# Refining an antibody Fv against a mycobacterial DUF4192 protein

A lone arginine stood out in the site studied here, a largely helical surface that also held an aspartate, a methionine and several small residues. The target was a DUF4192 family protein from Mycobacteriaceae, possibly a single domain of it, and the binder was an antibody Fv. All structures and binding outcomes below were computed rather than measured.

Target sequence: MRSAELAVALGHQAADREIAHRADSVGCSRQDVENALAAAARVADGQSLSDTELARLGCALGDARVRDMLYALAVGENAGAAESLWALLARVLPEPWRVEALVLLAFSAYARGDGPLAGVSLQAALCCEPGHRMAGMLDTALQSGLRPEHIRDIAVTGYQRAEQLGIRLPPRRAFGQRAG

Starting design: VH: QVQLQQSDAELVKPGASVKISCKASGYTFTNGFIHWAKQKPEQGLEWIGYINTKDGKTKYNEKFKGKATLTADKSSSTAYMQLNSLTSEDSAVYFCKRWPSGHWGQGTTLTVSS VL: DIQMTQSPASLSVSVGETVTITCRASENIDDALAWYQQKQGKSPQLLVYAATLLVDGVPSRFSGSGSGTQYSLKINSLQSEDFGSYYCQHEDATQLTFGGGTRLEIK

Here is the predicted structure of the unmutated complex.
Amino acid sequence: MRSAELAVALGHQAADREIAHRADSVGCSRQDVENALAAAARVADGQSLSDTELARLGCALGDARVRDMLYALAVGENAGAAESLWALLARVLPEPWRVEALVLLAFSAYARGDGPLAGVSLQAALCCEPGHRMAGMLDTALQSGLRPEHIRDIAVTGYQRAEQLGIRLPPRRAFGQRAG
Amino acid sequence: QVQLQQSDAELVKPGASVKISCKASGYTFTNGFIHWAKQKPEQGLEWIGYINTKDGKTKYNEKFKGKATLTADKSSSTAYMQLNSLTSEDSAVYFCKRWPSGHWGQGTTLTVSS
Amino acid sequence: DIQMTQSPASLSVSVGETVTITCRASENIDDALAWYQQKQGKSPQLLVYAATLLVDGVPSRFSGSGSGTQYSLKINSLQSEDFGSYYCQHEDATQLTFGGGTRLEIK
């Protein structure tokens, strides 16, 4: 019931987003990242998100450039808040939008060393979208015993993407201190 | 741990058909694709096609359309490849492979001999 | 369709040497590249995925590199167990594209 209403809202947001993206692709990406950070902070503060906000976030996750920068949040100062946002979106978004939230959650969990949560999240994502490229890479990593520090290294490339686009992400945690 | 167990080697006559099986374990069978590949002795790997084990959708290398048919049985976690109208050119080792990840079956040797 | 051109086709080398195998894609594959080792009579074994990530348990003498259309597998200080065939593969969920292979033989 809420899922059907949210699916309608997602359809409207996708249409609006396509128009905005044609006009200013970089500005649209910046706004998406800023919206995600603000939403993460609100969720971490115990606030709920409206269906309009959830739909806007769900559509933003469909953009590969935005996702690259959102993966980077796993190694930034706001990693915990971002992960809580992904967990929320994975619970409430309908398929197929839920898949991207599940993959973000898996990536964040893996980066901090939570193999069980990463595995469960990937199983759910691949059940919906077996061909998902990032989910496939993370599943291979998990099955191959890749250590979390290598996932964190991948996350750092999102900072390079943000710099190239003039988009500011939260400061990353200082490299040179072992993170667990 | 992911494992793909293929059926035993086959010796068949030209014109016959064969059905090679690939039984999966160690993961949820519907979470991924099963790909098939052919390898002649001392030659490279040649992609045949895949099946999406969730919905049964297939895609074939054009070279193998009409030669190979891919199916899957969710209840037994088993993928199948049927090869029809066999000739000596079909003699090879056939592998199944899970996507995602790099797990392969052990191979099934097919010998087509008069 | 994407084509993968692998070179050399064969290499005759001694234990202790360093070898490099290259793979060129006909278009940008954005690091979606795997390297496999295949011993005689065995199935391929994954060494490297996502162009640079080593499978756990693969010796550190193996390394993958490259980006865009150009990729390499390097084996430092070759060991006797490293002889066999090597394949690059463009990893895409809907199609597997293999390089032609490199046979690594003892000199």

Binder residues carry the prefix H: (heavy chain) or L: (light chain), target residues carry none, and numbering is sequential along each chain. Each step was made on the best design so far, called the baseline, and compared with it.

## Step 1: H:Gly32Ala + H:Ser101Gly

With H:Gly32Ala + H:Ser101Gly, the design outperformed the starting Fv in silico and became the baseline. In CDR-H1, H:Ala32 only grazed Pro130, as the glycine had. In CDR-H3, H:Gly101 kept the hydrogen bond to Thr140, which came from the backbone and needed no serine side chain.

Nearby, H:Phe33 gained contact with Gly131, while H:Trp99 lost Gly136 and H:Pro100 lost Leu126. The loops may have settled differently, but neither replacement could be credited alone.

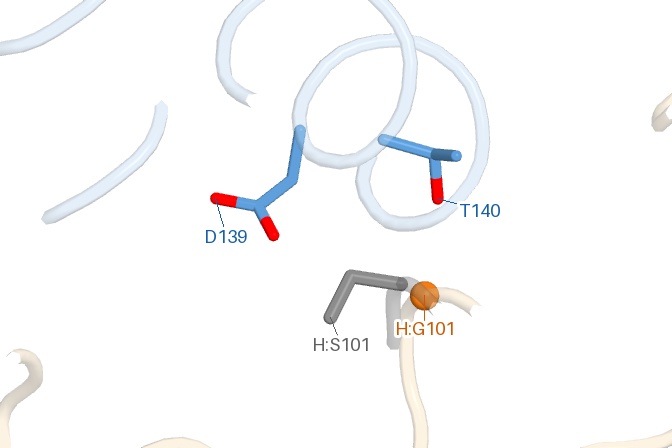
H:Ser101Gly near Asp139 and Thr140, with the old side chain in gray, the new one in orange and target residues in blue. Dashes in these pictures mark polar contacts in a single prediction; the description keeps to bonds found in a majority of the models.

## Step 2: H:Asp55Asn + L:Leu96Trp

H:Asp55Asn + L:Leu96Trp gave a far poorer predicted binder and was dropped. Neither original residue, in CDR-H2 and CDR-L3 respectively, had touched the target consistently, and the variant could not be placed with confidence. Contacts therefore offered no explanation, although a bulky tryptophan might have disturbed the neighboring loops.

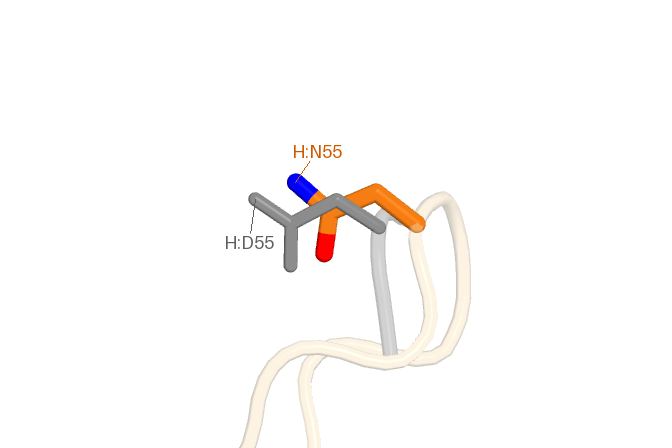
H:Asp55Asn, with the variant laid onto the baseline's pose and no target residue close enough to draw.

## Step 3: L:Tyr49Phe + L:Leu54Ile

The variant carrying L:Tyr49Phe + L:Leu54Ile outperformed the baseline in silico by a wide margin and took its place. Framework residue L:Tyr49 had rested against Met137, Thr140 and Ala141 and hydrogen-bonded to Ser144. Phenylalanine gave up that bond, kept the packing and also reached Leu146. In CDR-L2, L:Ile54 merely brushed Leu146, like the leucine before it.

Burying a hydroxyl costs it its contacts with water, so a plain ring may have suited this largely nonpolar patch better. The isoleucine's share in the gain remained unknown.

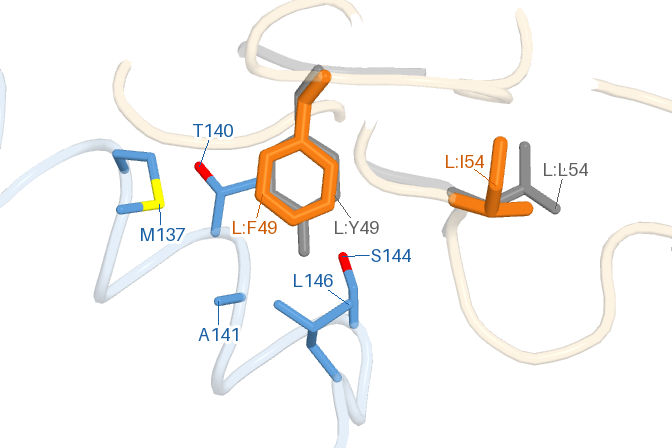
L:Tyr49Phe + L:Leu54Ile with Met137, Thr140, Ala141, Ser144 and Leu146.

## Step 4: H:Phe33Leu + L:Phe49Tyr

H:Phe33Leu + L:Phe49Tyr underperformed in silico, so the baseline stayed. In CDR-H1, leucine held Pro130 but lost Gly131. The restored tyrosine regained its bond to Ser144 while losing Met137 and Leu146.

Elsewhere, H:Trp99 picked up Pro130 and H:Pro100 picked up Leu126, but H:His103 parted from Gln143, L:Leu53 from Leu146 and L:Val55 from Ser144. The result fitted a preference for phenylalanine at L:49, though the heavy-chain replacement could also have been responsible.

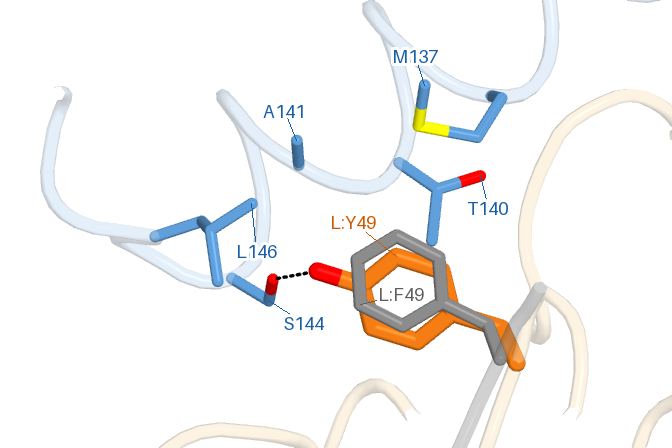
L:Phe49Tyr beside Met137, Thr140, Ala141, Ser144 and Leu146.

## Step 5: H:Trp99Tyr

H:Trp99Tyr left predicted binding about the same and was not kept. In the current baseline, this CDR-H3 tryptophan lay against Gly131 and Gly136, where the absence of side chains lets a ring approach the backbone. The smaller tyrosine reached only Gly131, suggesting that the Gly136 contact added little.

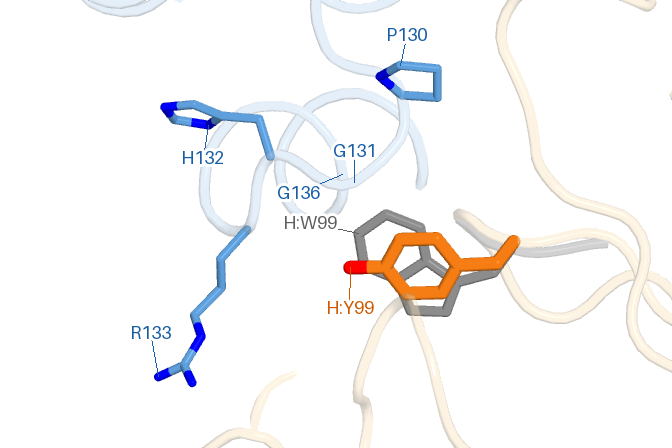
H:Trp99Tyr near Pro130, Gly131, His132, Arg133 and Gly136.

## Step 6: H:Asn31Ile + H:Arg98Glu

A far poorer predicted binder resulted from H:Asn31Ile + H:Arg98Glu, and both were discarded. In CDR-H1, H:Asn31 had hydrogen-bonded to the backbone of Gln123 and packed against Leu126 and Cys127. Isoleucine touched all of these, but its hydrocarbon side chain could not make the bond.

In CDR-H3, H:Arg98 had formed a salt bridge with Asp139, whereas glutamate only skimmed Gln143. Either lost interaction could have mattered, as could repulsion between the new acid and Asp139.

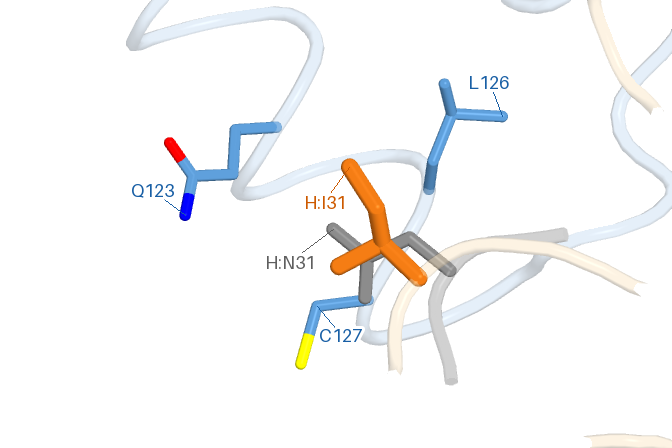
H:Asn31Ile beside Gln123, Leu126 and Cys127.

## Step 7: L:Asp30Ala + L:Asp56Leu

L:Asp30Ala + L:Asp56Leu ran about level with the baseline in silico, and neither was adopted. Alanine in CDR-L1 gave up the salt bridge with Arg133 and scarcely reached that residue. Leucine in CDR-L2 preserved both the backbone-to-backbone hydrogen bond with Ser144 and the contact with Gly145.

The bridge may have been worth little, as is common for solvent-exposed charge pairs, or the two replacements may have offset each other.

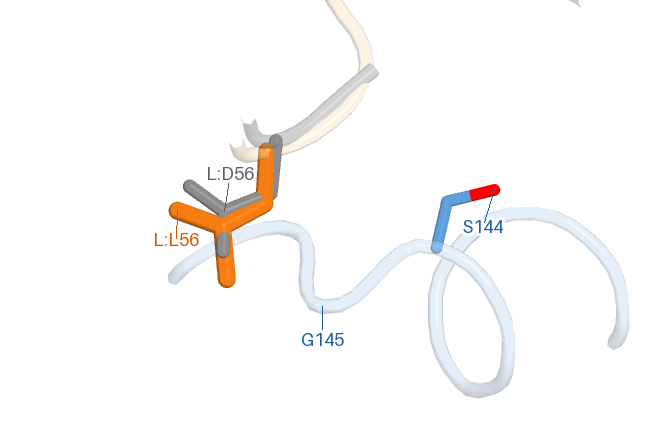
L:Asp56Leu next to Ser144 and Gly145.

## Step 8: H:Trp99Glu

With H:Trp99Glu, the design was neither a better nor a poorer predicted binder, and the baseline stood. The tryptophan's packing against Gly131 and Gly136 disappeared, and glutamate found no lasting partner. Even an aromatic ring seemed unnecessary here.

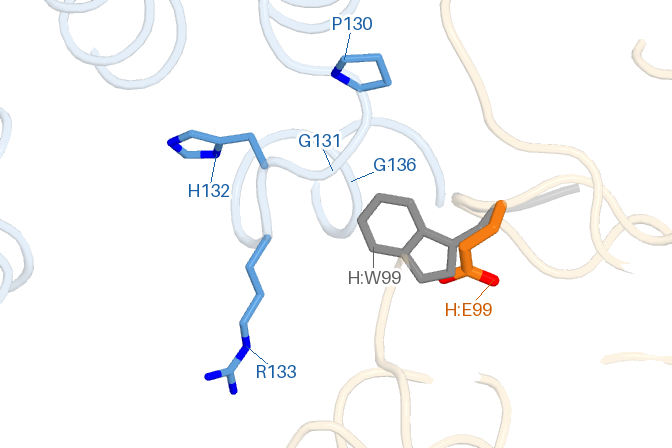
H:Trp99Glu near Pro130, Gly131, His132, Arg133 and Gly136.

## Step 9: H:Asn31Asp + L:Phe49Trp

H:Asn31Asp + L:Phe49Trp underperformed severely in silico and was set aside. No reliable pose emerged, so the new contacts could not be read. Aspartate lacks the amide hydrogens that asparagine probably offered to the Gln123 backbone, and tryptophan may have been too large for the patch around Met137, Thr140, Ala141 and Leu146. Both explanations remained conjecture.

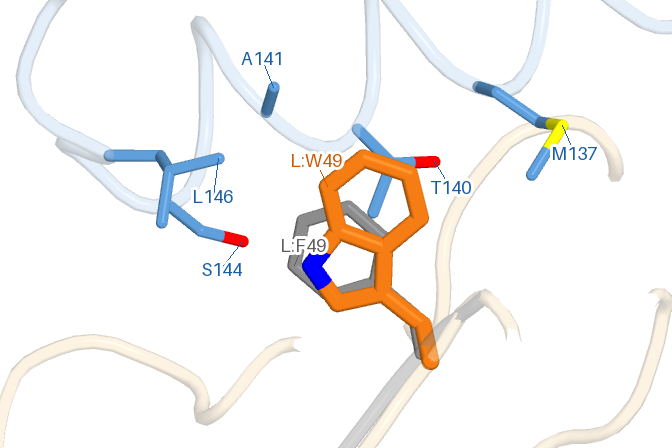
L:Phe49Trp with Met137, Thr140, Ala141, Ser144 and Leu146.

## Step 10: H:Phe33Trp + L:Phe49Leu

Combining H:Phe33Trp + L:Phe49Leu made a much poorer predicted binder, which was not carried forward. Despite its size, H:Trp33 kept Pro130 but lost Gly131. L:Leu49 still met Met137, Thr140 and Ala141 but fell short of Leu146.

L:Ala32 gained contact with Arg133, and L:Ala50 with Met137. However, H:Asn31 lost its bond to Gln123 and its packing against Leu126, and L:Asp56 lost its backbone bond to Ser144. Changing the two rings appeared to have shifted the Fv on the target.

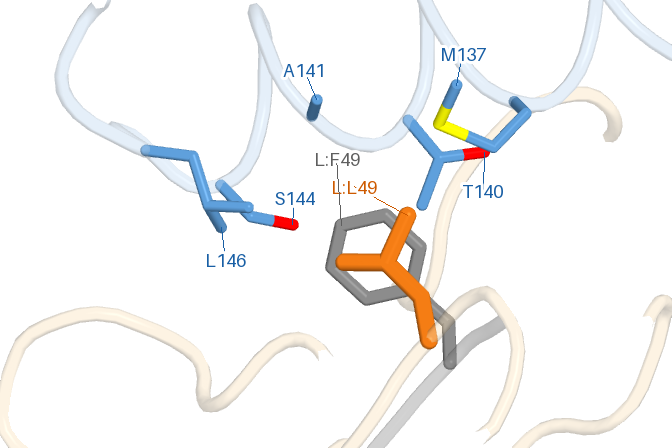
L:Phe49Leu with Met137, Thr140, Ala141, Ser144 and Leu146.

## Step 11: H:Trp99Asn

H:Trp99Asn roughly matched the baseline in silico and was not retained. Asparagine gave up the contacts with Gly131 and Gly136 and formed no steady new ones. Aromatic, acidic and neutral polar replacements had now fared alike, implying that this side chain contributed little.

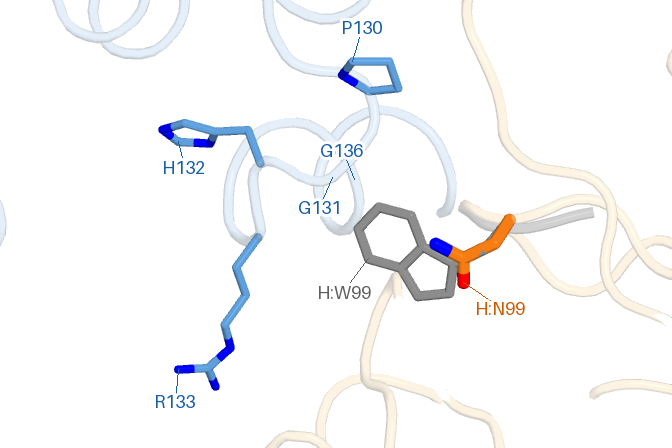
H:Trp99Asn near Pro130, Gly131, His132, Arg133 and Gly136.

## Step 12: H:Thr28His

Predicted binding was essentially unchanged by H:Thr28His, so the threonine stayed. Histidine at this CDR-H1 position also hydrogen-bonded to Gln123 and added packing against it. Either polar side chain apparently served, and the extra contact brought no clear benefit.

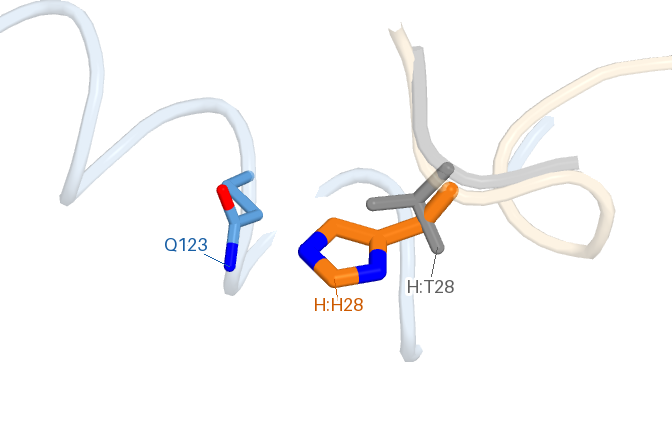
H:Thr28His beside Gln123.

## Step 13: H:Arg98Tyr

On its own, H:Arg98Tyr underperformed the baseline in silico and was rejected. The salt bridge with Asp139 vanished, and tyrosine made no sustained contact. H:Lys54 gained packing against Cys127, while H:His103 lost Gln143. This single replacement isolated the arginine's value and, consistent with step 6, suggested that Asp139 favored a positive partner.

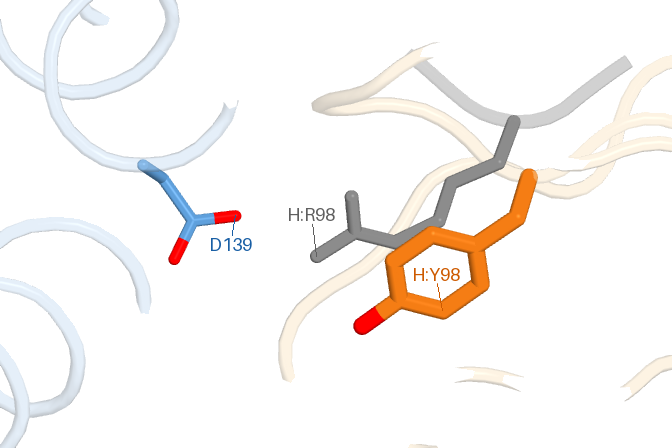
H:Arg98Tyr near Asp139.

## Step 14: L:Ile54Val

L:Ile54Val was a comparable predicted binder, and the baseline kept its isoleucine. Both side chains made only glancing contact with Leu146, which probably explained why removing a methyl group mattered so little.

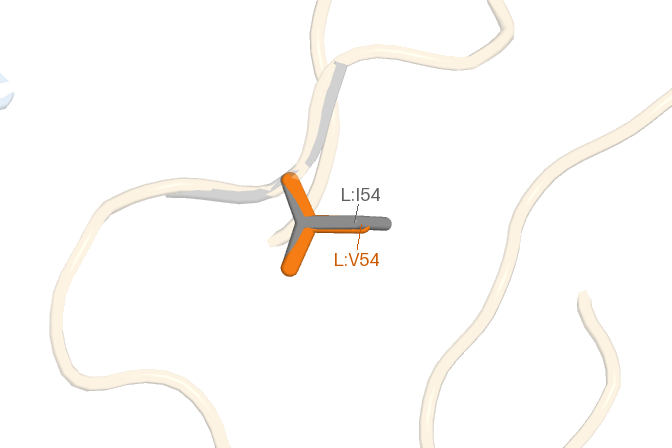
L:Ile54Val, with no target residue close enough to draw.

## Step 15: L:Asp56Pro

L:Asp56Pro produced a better predicted binder and became the baseline. Aspartate had touched Gly145 and made a backbone hydrogen bond with Ser144. Proline, which has no backbone NH, lost that bond but packed against Ser144, Gly145 and Leu146, while neighboring L:Val55 lost Ser144.

Leucine had brought no gain here when paired with L:Asp30Ala, so proline's compact shape or rigidity may have counted for more than nonpolar character alone.

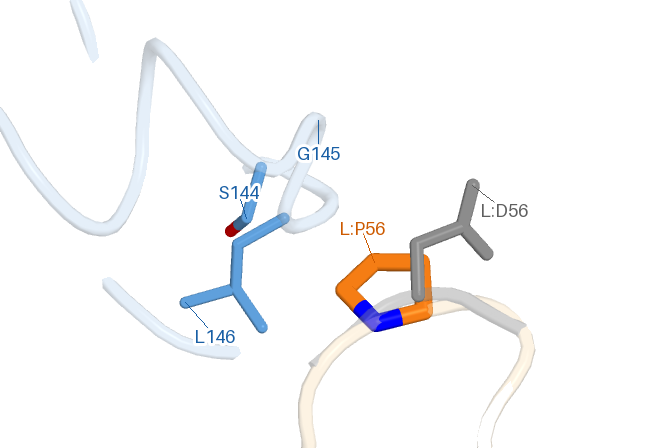
L:Asp56Pro against Ser144, Gly145 and Leu146.

## The final design

The best design carried H:Gly32Ala + H:Ser101Gly + L:Tyr49Phe + L:Leu54Ile + L:Asp56Pro. It far outperformed the starting Fv in silico, and its interface was modelled with confidence.

Final design: VH: QVQLQQSDAELVKPGASVKISCKASGYTFTNAFIHWAKQKPEQGLEWIGYINTKDGKTKYNEKFKGKATLTADKSSSTAYMQLNSLTSEDSAVYFCKRWPGGHWGQGTTLTVSS VL: DIQMTQSPASLSVSVGETVTITCRASENIDDALAWYQQKQGKSPQLLVFAATLIVPGVPSRFSGSGSGTQYSLKINSLQSEDFGSYYCQHEDATQLTFGGGTRLEIK

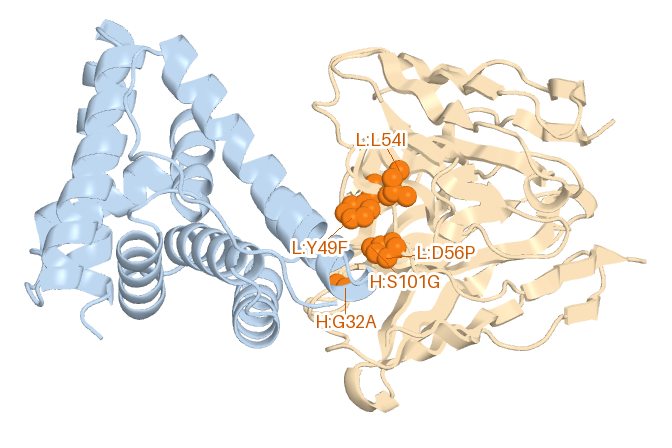
The whole final complex, with the target in pale blue, the binder in pale orange and side chains that differ from the start as orange spheres.

## What this target wanted from a binder

On the light chain, the predictions favored nonpolar packing: phenylalanine at L:49 against Met137, Thr140 and Ala141, and proline at L:56 against Ser144, Gly145 and Leu146. On the heavy chain, they favored arginine at H:98 opposite Asp139. The best design also kept an amide at H:31 for the Gln123 backbone, phenylalanine at H:33 over Pro130 and Gly131, and a backbone bond from H:101 to Thr140.

H:99, H:28 and L:54 tolerated the alternatives tried, and the salt bridge from L:Asp30 to Arg133 was of uncertain value.

The predictions argued most directly against replacing H:Arg98. They also disfavored variants with tyrosine, leucine or tryptophan at L:49, leucine or tryptophan at H:33, isoleucine or aspartate at H:31, and the pair H:Asp55Asn + L:Leu96Trp. All of these were tested only in combination, so their individual costs remained unresolved.